# Reading the interface of a flavodoxin minibinder

The target is a flavodoxin from Eubacteriales, a member of a family of small electron-transfer proteins. Its binding site combines a helical surface with neighbouring strands and loops, and the binder is a 67-residue miniprotein with three helices.

Target sequence: MEEKSKIAIIYKSKYGTTKKYAGWIAIKLDADLYEISDITSGDLPDYDTIIFGSSLYAEKIRGINFITRNYEKIKNKNIIVFVVGLSENKNSTIDKVIESNFSEDFSNHVKLFYFRGALDYKNLGLLDKIMIKGLKKVLENKRLEELDEYNKFLLKNFYTMIDFTDKNSVIDIVEYVNNLCAKNE

Starting binder: MEFDEDYTPSEREVAREIARELKRLKVSDEDVDRVREVFRFLGGGEIMRRVERLFVEVLREVLEEAR

Computed backbone of the complex, before any changes:
Amino acid sequence: MEEKSKIAIIYKSKYGTTKKYAGWIAIKLDADLYEISDITSGDLPDYDTIIFGSSLYAEKIRGINFITRNYEKIKNKNIIVFVVGLSENKNSTIDKVIESNFSEDFSNHVKLFYFRGALDYKNLGLLDKIMIKGLKKVLENKRLEELDEYNKFLLKNFYTMIDFTDKNSVIDIVEYVNNLCAKNE
Amino acid sequence: MEFDEDYTPSEREVAREIARELKRLKVSDEDVDRVREVFRFLGGGEIMRRVERLFVEVLREVLEEAR
Repeated sequence: MEEKSKIAIIYKSKYGTTKKYAGWIAIKLDADLYEISDITSGDLPDYDTIIFGSSLYAEKIRGINFITRNYEKIKNKNIIVFVVGLSENKNSTIDKVIESNFSEDFSNHVKLFYFRGALDYKNLGLLDKIMIKGLKKVLENKRLEELDEYNKFLLKNFYTMIDFTDKNSVIDIVEYVNNLCAKNE
Repeated sequence: MEFDEDYTPSEREVAREIARELKRLKVSDEDVDRVREVFRFLGGGEIMRRVERLFVEVLREVLEEAR
């Protein structure tokens, strides 16, 4: 029986969406799964493939320094990053995230995936809550004939979760990693 | 508070409420990008883009007053 390539998935997740994606990927890849506080850079040499997952705030990747500070230790490994963000425009988001978070050298060694997350009112920071409450008031003050069906949907759901997570979106990262492991045979 | 577009009285009242709330926070230029990110996540048509522009204008004015 041939030895399998070792895969670590390391995630940073405040509210659960990144953890959900990391878990789905870990099951499909049979990977070791760590929350970022549960692993140290000393554990990284044990793995052939390192997948780091986190959320975006604007275009900044939370906790990316764990990977970029350790680049010299891991540059000979497969390095994959996935980010969970709000934008529907995946390609322009990926370009901006690369520019904002990685040096040119590091960007040549990393593969980036983007997944859509959720907006969960109870877990939003104060800025986001102010904006959502303000938007709700603007829509409430419009006459009904000015609102489309999506505006009406938002009015009903502002204080709950608006969830665009998609379990099927992880298929692309899983196929990518499996192809990397096949090349080593 | 003056605005680039001709907003309704209701929209202007919400903008003033938001400005008061934002003055209690330590806002930064990064927060402007966050507001755009949230509105684009929510999506929607012209009403949503109009509200996004209004709230970005308010945030920028609050930032300028803090300098």

Nothing here is measured in a laboratory: all structures and effects on binding are computed predictions. Each design edits the incumbent, the best binder so far. Target residues are labelled as such, and all others belong to the binder.

## The second helix and its neighbours

Problem: Design 1 makes the edits F39T, F41K and I47Q. F39 rests on target L135, F41 lies against target L86, A118, L119, I162 and F164, and I47 only grazes the target. What follows when all three turn polar?

Solution: The modelled interface deteriorates sharply, and the starting binder stays. T39 has no lasting contact, and K41 retains only target L119. Lost hydrophobic packing is the likely cause, though no single edit can be blamed.

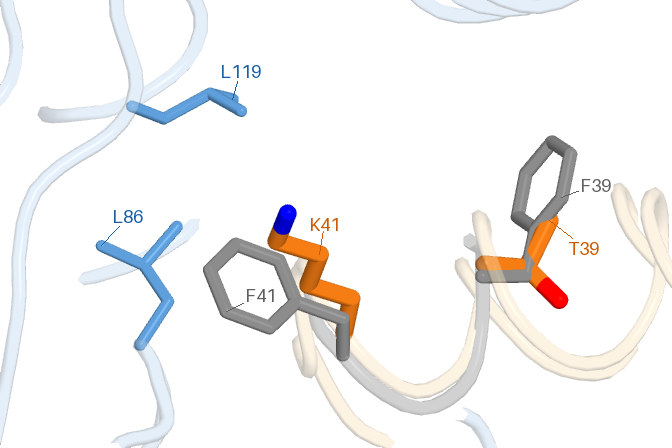
F41K and F39T near target L86 and L119, with old side chains in gray overlaid on the new pose, new ones in orange and target residues in blue. Throughout, dashed lines are the polar contacts of just the one model drawn; the discussion ignores those that don't recur across predictions.

Problem: Design 2 combines L22Y, F41I and F55T. L22 touches target M131, F41 covers the patch around target L86, and F55 meets target M131, G134 and L135. How does this redistribution of rings fare?

Solution: Predicted affinity is about unchanged, so the incumbent remains. I41 and T55 make only faint contact, but Y22 hydrogen-bonds to the backbone of target L127 and M131, and E21 gains a salt bridge to target K133. These gains may offset the losses.

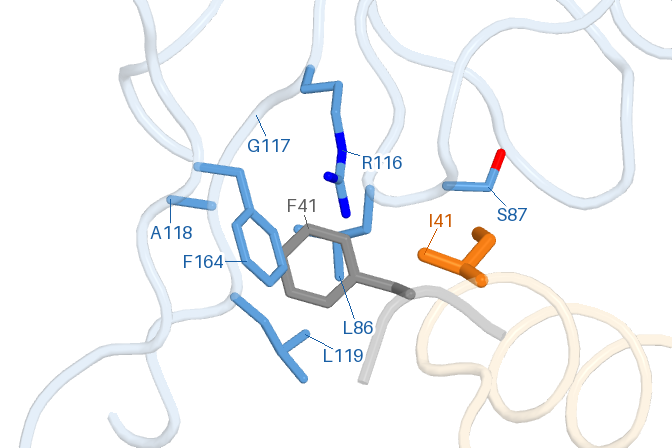
F41I beside target L86, A118, L119 and F164.

Problem: Design 3 carries V38H and M48I. V38 skims target L86, L119, D128 and I132, while M48 leans on target L135 and L154. What is the effect?

Solution: The pair is expected to enhance affinity, and this becomes the incumbent. H38 hydrogen-bonds to target Y15 and contacts target L119, L124, D128 and I132, while I48 keeps target L135. The larger residue at 38 plausibly fills space that valine leaves empty, although the edits are not separated.

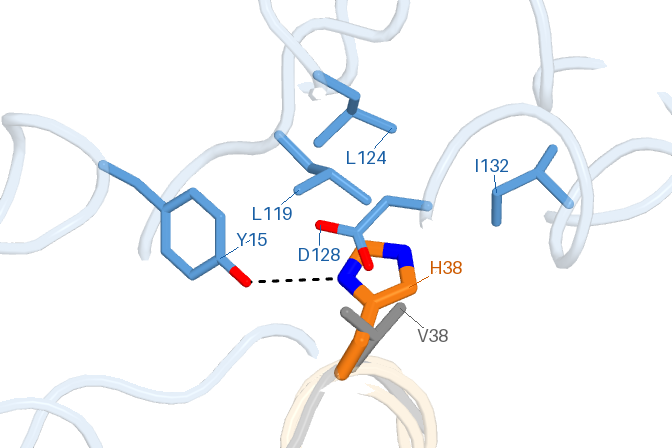
V38H among target Y15, L119, L124, D128 and I132.

Problem: Design 4 introduces L22K and R40M. L22 sits against target M131, and R40 lies on target Y57 and A58, sharing a backbone hydrogen bond with the latter. What does relocating a positive charge do?

Solution: It is expected to reduce affinity greatly, and both edits are dropped. No reliable bound arrangement emerges, so contacts cannot explain the result. One possibility is that lysine is costly to bury beside a methionine.

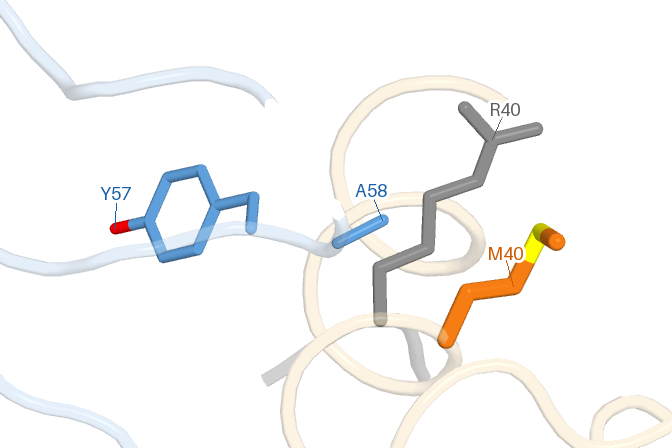
R40M next to target Y57 and A58.

## The second helix and the turn into the third

Problem: Design 5 brings H38L, G45D and V51S. H38 bonds to target Y15 and touches target L119, L124, D128 and I132. G45 has no steady partner, and V51 contacts target L135 and V138. How does the interface respond?

Solution: The modelled interface improves, and all three edits carry forward. L38 nestles against target D128, M131 and I132. D45 hydrogen-bonds to target N151 despite the like charge of target D148 nearby, and S51 makes little contact. Leucine may suit its largely nonpolar neighbours, but the credit belongs to the set.

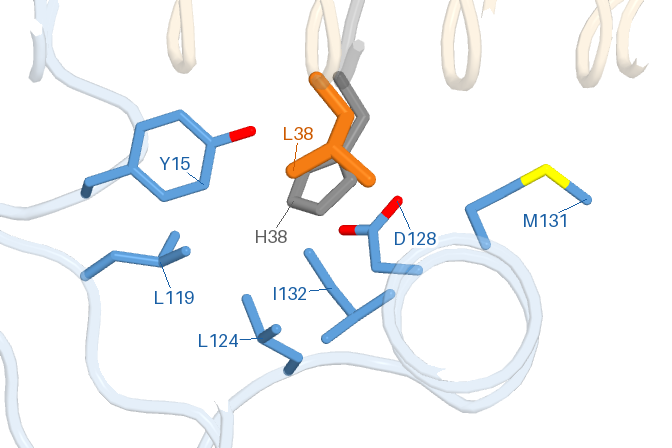
H38L with target Y15, D128, M131 and I132.

Problem: Design 6 applies L38P, F39W and I48K. L38 contacts target D128, M131 and I132, F39 meets target M131 and L135, and I48 touches target L135 and Y150. Which way does the prediction move?

Solution: Expected affinity hardly moves, and design 5 remains the incumbent. P38 keeps leucine's partners. W39 adds a hydrogen bond to the backbone of target M131, and K48 adds one to target N151. Both still reach target L135, so preserved packing probably explains the tolerance.

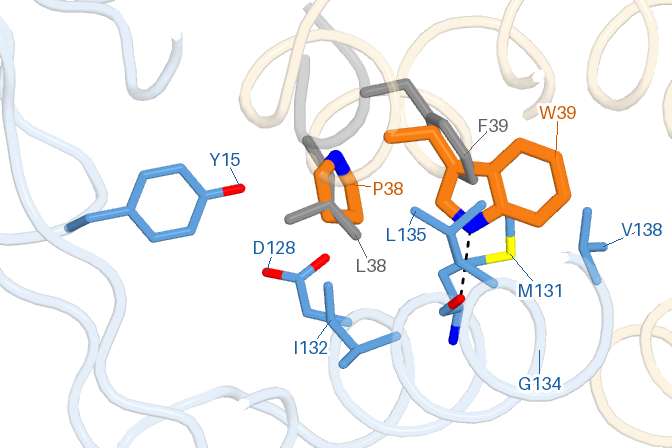
L38P and F39W facing target D128, M131, I132 and L135.

Problem: Design 7 contains F41R, G44S and D45G. In the incumbent, F41 sits among target V84, G85, L86, G117, A118 and L119, with a backbone hydrogen bond to target L86. G44 brushes target S87 and Y150, and D45 bonds to target N151. What happens?

Solution: The modelled interface deteriorates severely, and the edits are discarded. R41 shifts to target Y15 and the backbone of target A118, while neither edited loop residue holds a contact. A charged group seems a poor replacement for a ring in this nonpolar pocket.

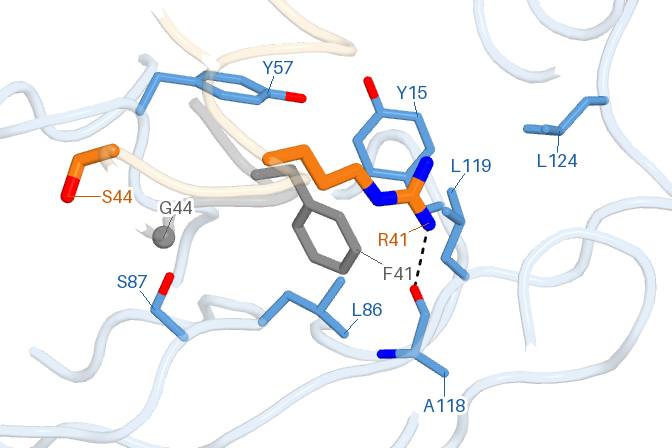
F41R and G44S near target Y15, L86, S87 and A118.

Problem: Design 8 makes E37A, L38Q and F41L. E37 forms salt bridges with target K14 and R62, L38 lies on target D128, M131 and I132, and F41 fills its pocket. How do these replacements compare?

Solution: Together they are expected to reduce affinity substantially, so the incumbent stands. A37 loses both bridges, and Q38 bonds to the backbone of target D128 but leaves target M131. L41 keeps the backbone bond without the packing. Any of these losses could contribute.

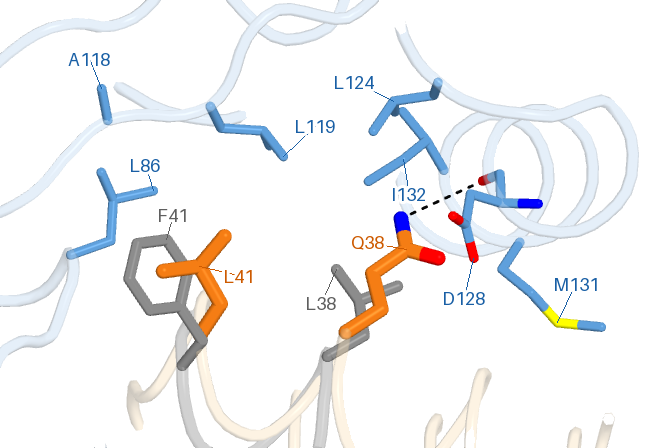
F41L and L38Q with target L86, L119, D128 and I132.

Problem: Design 9 uses L38M, F41M and G43H. L38 adjoins target D128, M131 and I132, F41 occupies the pocket by target L86, and G43 grazes target S87 and Y150. What do two flexible methionines and a histidine change?

Solution: The modelled interface deteriorates markedly, and nothing is kept. M38 preserves leucine's contacts, but M41 scarcely reaches target L86 and H43 only skims target Y150. Hydrophobicity alone appears insufficient to fill the pocket, though losing the loop glycine may also matter.

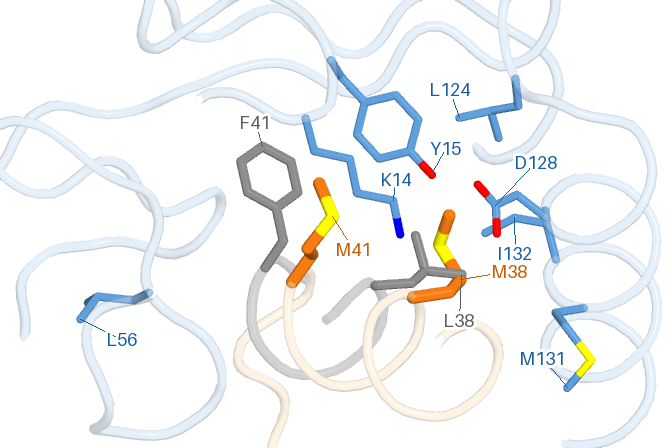
F41M and L38M near target Y15, D128, M131 and I132.

## Across the target's helical surface

Problem: Design 10 shortens two first-helix residues with I18V and E21D. Both originals touch target I130, and I18 also meets target G134. Does their length matter?

Solution: Predicted affinity stays level, and the incumbent is retained. V18 makes lighter contact, while D21 keeps target I130 and forms a salt bridge with target K133. A small packing loss may balance an electrostatic gain.

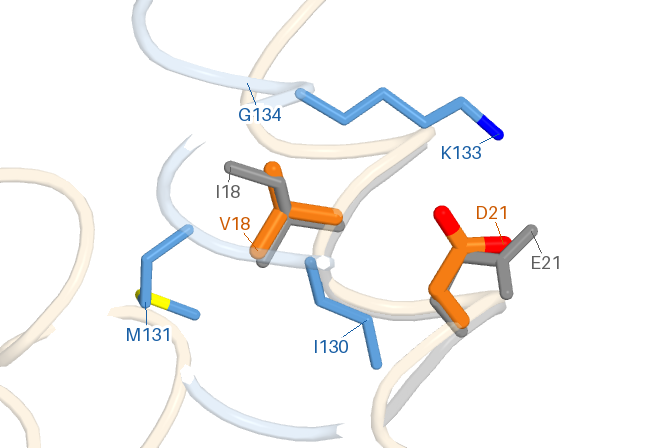
I18V and E21D opposite target I130, M131, K133 and G134.

Problem: Design 11 joins R34K, D45G and I48M. R34 rests on target L127, D45 bonds to target N151 near target D148, and I48 contacts target L135 and Y150. What is the net result?

Solution: The modelled interface is about as good as before, and the edits are not adopted. K34 still meets target L127, and M48 touches target L135 and L154. G45 gives up both a hydrogen bond and a possible repulsion, which may roughly cancel.

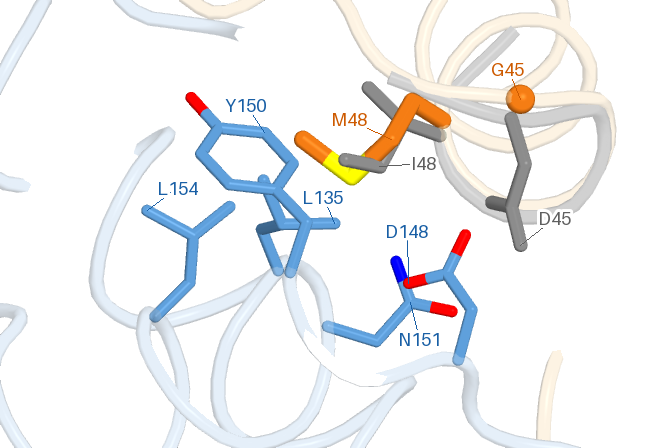
I48M and D45G beside target L135, D148, Y150, N151 and L154.

Problem: Design 12 has I18V, E21S and R34S. I18 contacts target I130 and G134, E21 touches target I130, and R34 lies on target L127. What comes of trimming all three?

Solution: Little changes in expected affinity, and design 5 stays. V18 and S34 make only glancing contacts, but S21 holds target I130, which L22 now reaches too. The charges at 21 and 34 appear dispensable.

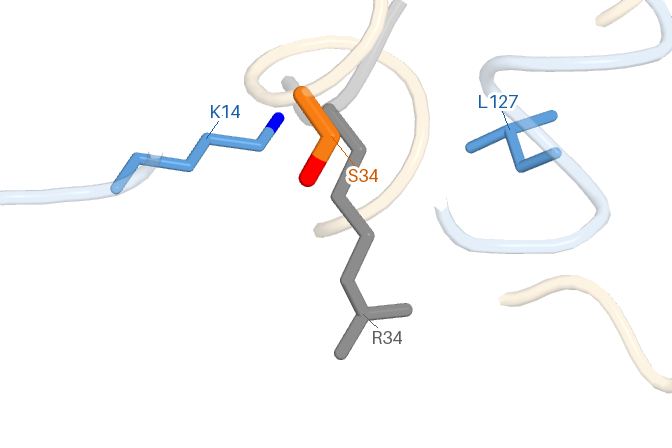
R34S near target K14 and L127.

Problem: Design 13 introduces I18R, L25F and R40K. I18 faces target I130 and G134, L25 meets target L126, L127 and I130, and R40 touches target A58. How does this combination fare?

Solution: It is expected to reduce affinity drastically and is set aside. The binder cannot be placed reliably, leaving no contacts to interpret. Arginine may bury a charge, or phenylalanine may crowd the target's surface.

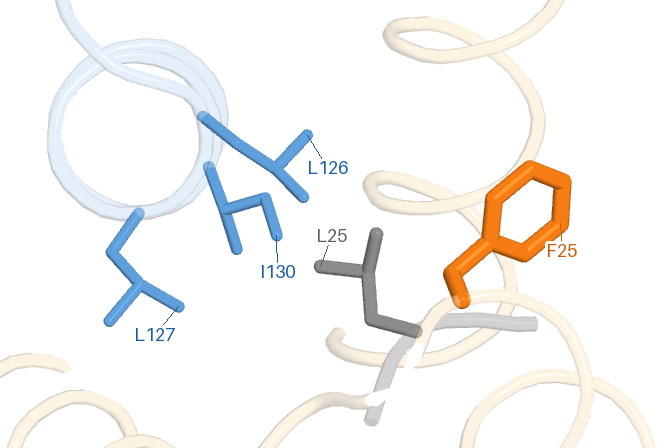
L25F with target L126, L127 and I130.

## The pocket and the surrounding loops

Problem: Design 14 combines F41I, D45L and I47V. F41 spans the pocket lined by target V84 to L86 and G117 to L119. D45 bonds to target N151, and I47 touches target K142. What do three aliphatic replacements do?

Solution: The modelled interface deteriorates steeply, and the incumbent holds. I41 contacts only target L86, L45 loses the hydrogen bond, and V47 meets target L139 and K142. E37 also loses its bridge to target K14. Design 2 tolerates F41I, perhaps because its other edits compensate or because the ring sits differently in the starting binder.

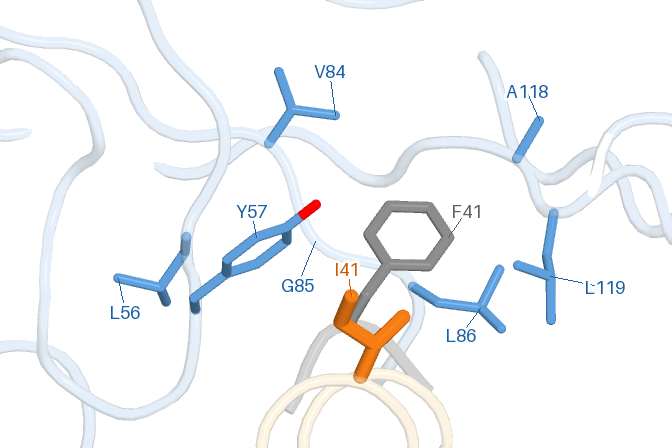
F41I among target V84, G85, L86, A118 and L119.

Problem: Design 15 makes Y7F, V27P and R40G. Loop residues Y7 and V27 have no persistent target contact, and R40 leans on target A58. What is the outcome?

Solution: The edits are expected to enhance affinity, giving a new incumbent. F7 and P27 still lack steady partners, and G40 only brushes target L56 and A58. The contacts do not explain the gain, which might reflect the binder's own backbone preferences.

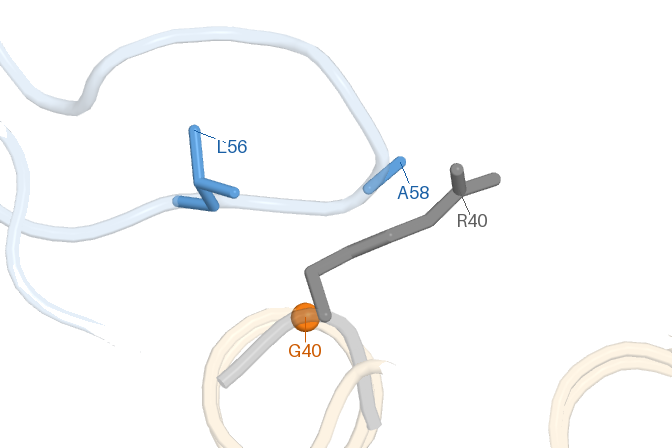
R40G beside target L56 and A58.

## The whole interface

Design 15 is the best overall, with a confidently modelled interface that improves greatly on the start. It carries Y7F, V27P, V38L (by way of histidine), R40G, G45D, M48I and V51S.

Final binder: MEFDEDFTPSEREVAREIARELKRLKPSDEDVDRVRELFGFLGGDEIIRRSERLFVEVLREVLEEAR

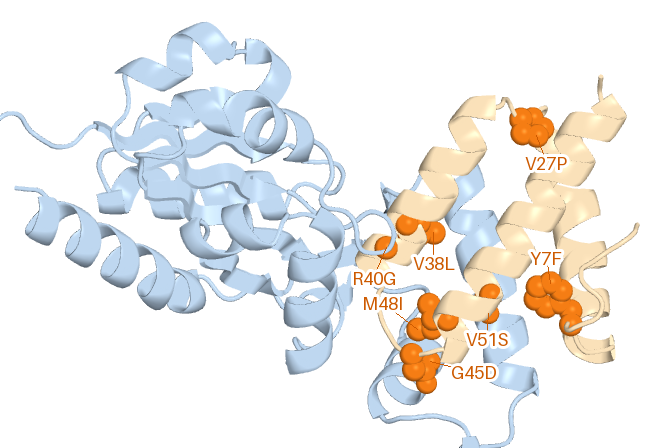
The final complex, with the target in pale blue, the binder in pale orange and side chains that differ from the start as orange spheres.

The predictions favor phenylalanine at binder position 41, seated between target V84 to L86 and G117 to L119. Every design that replaces it fares far worse except design 2, although each also contains other edits. Nearby, the best design places leucine at 38 against target M131 and I132, and glutamate at 37 beside target K14 and R62.

Along the target's helical surface from L126 to V138, the predictions favor nonpolar side chains: V14, I18, L22, L25, V35, F39, I48 and F55. Positions 21, 34, 45 and 48 accept some variety, and position 40 needs no side chain. The changes to avoid, as inferred from combined edits, are replacing the ring at 41, stripping the salt bridges from 37, and placing a positive charge at 18 or 22.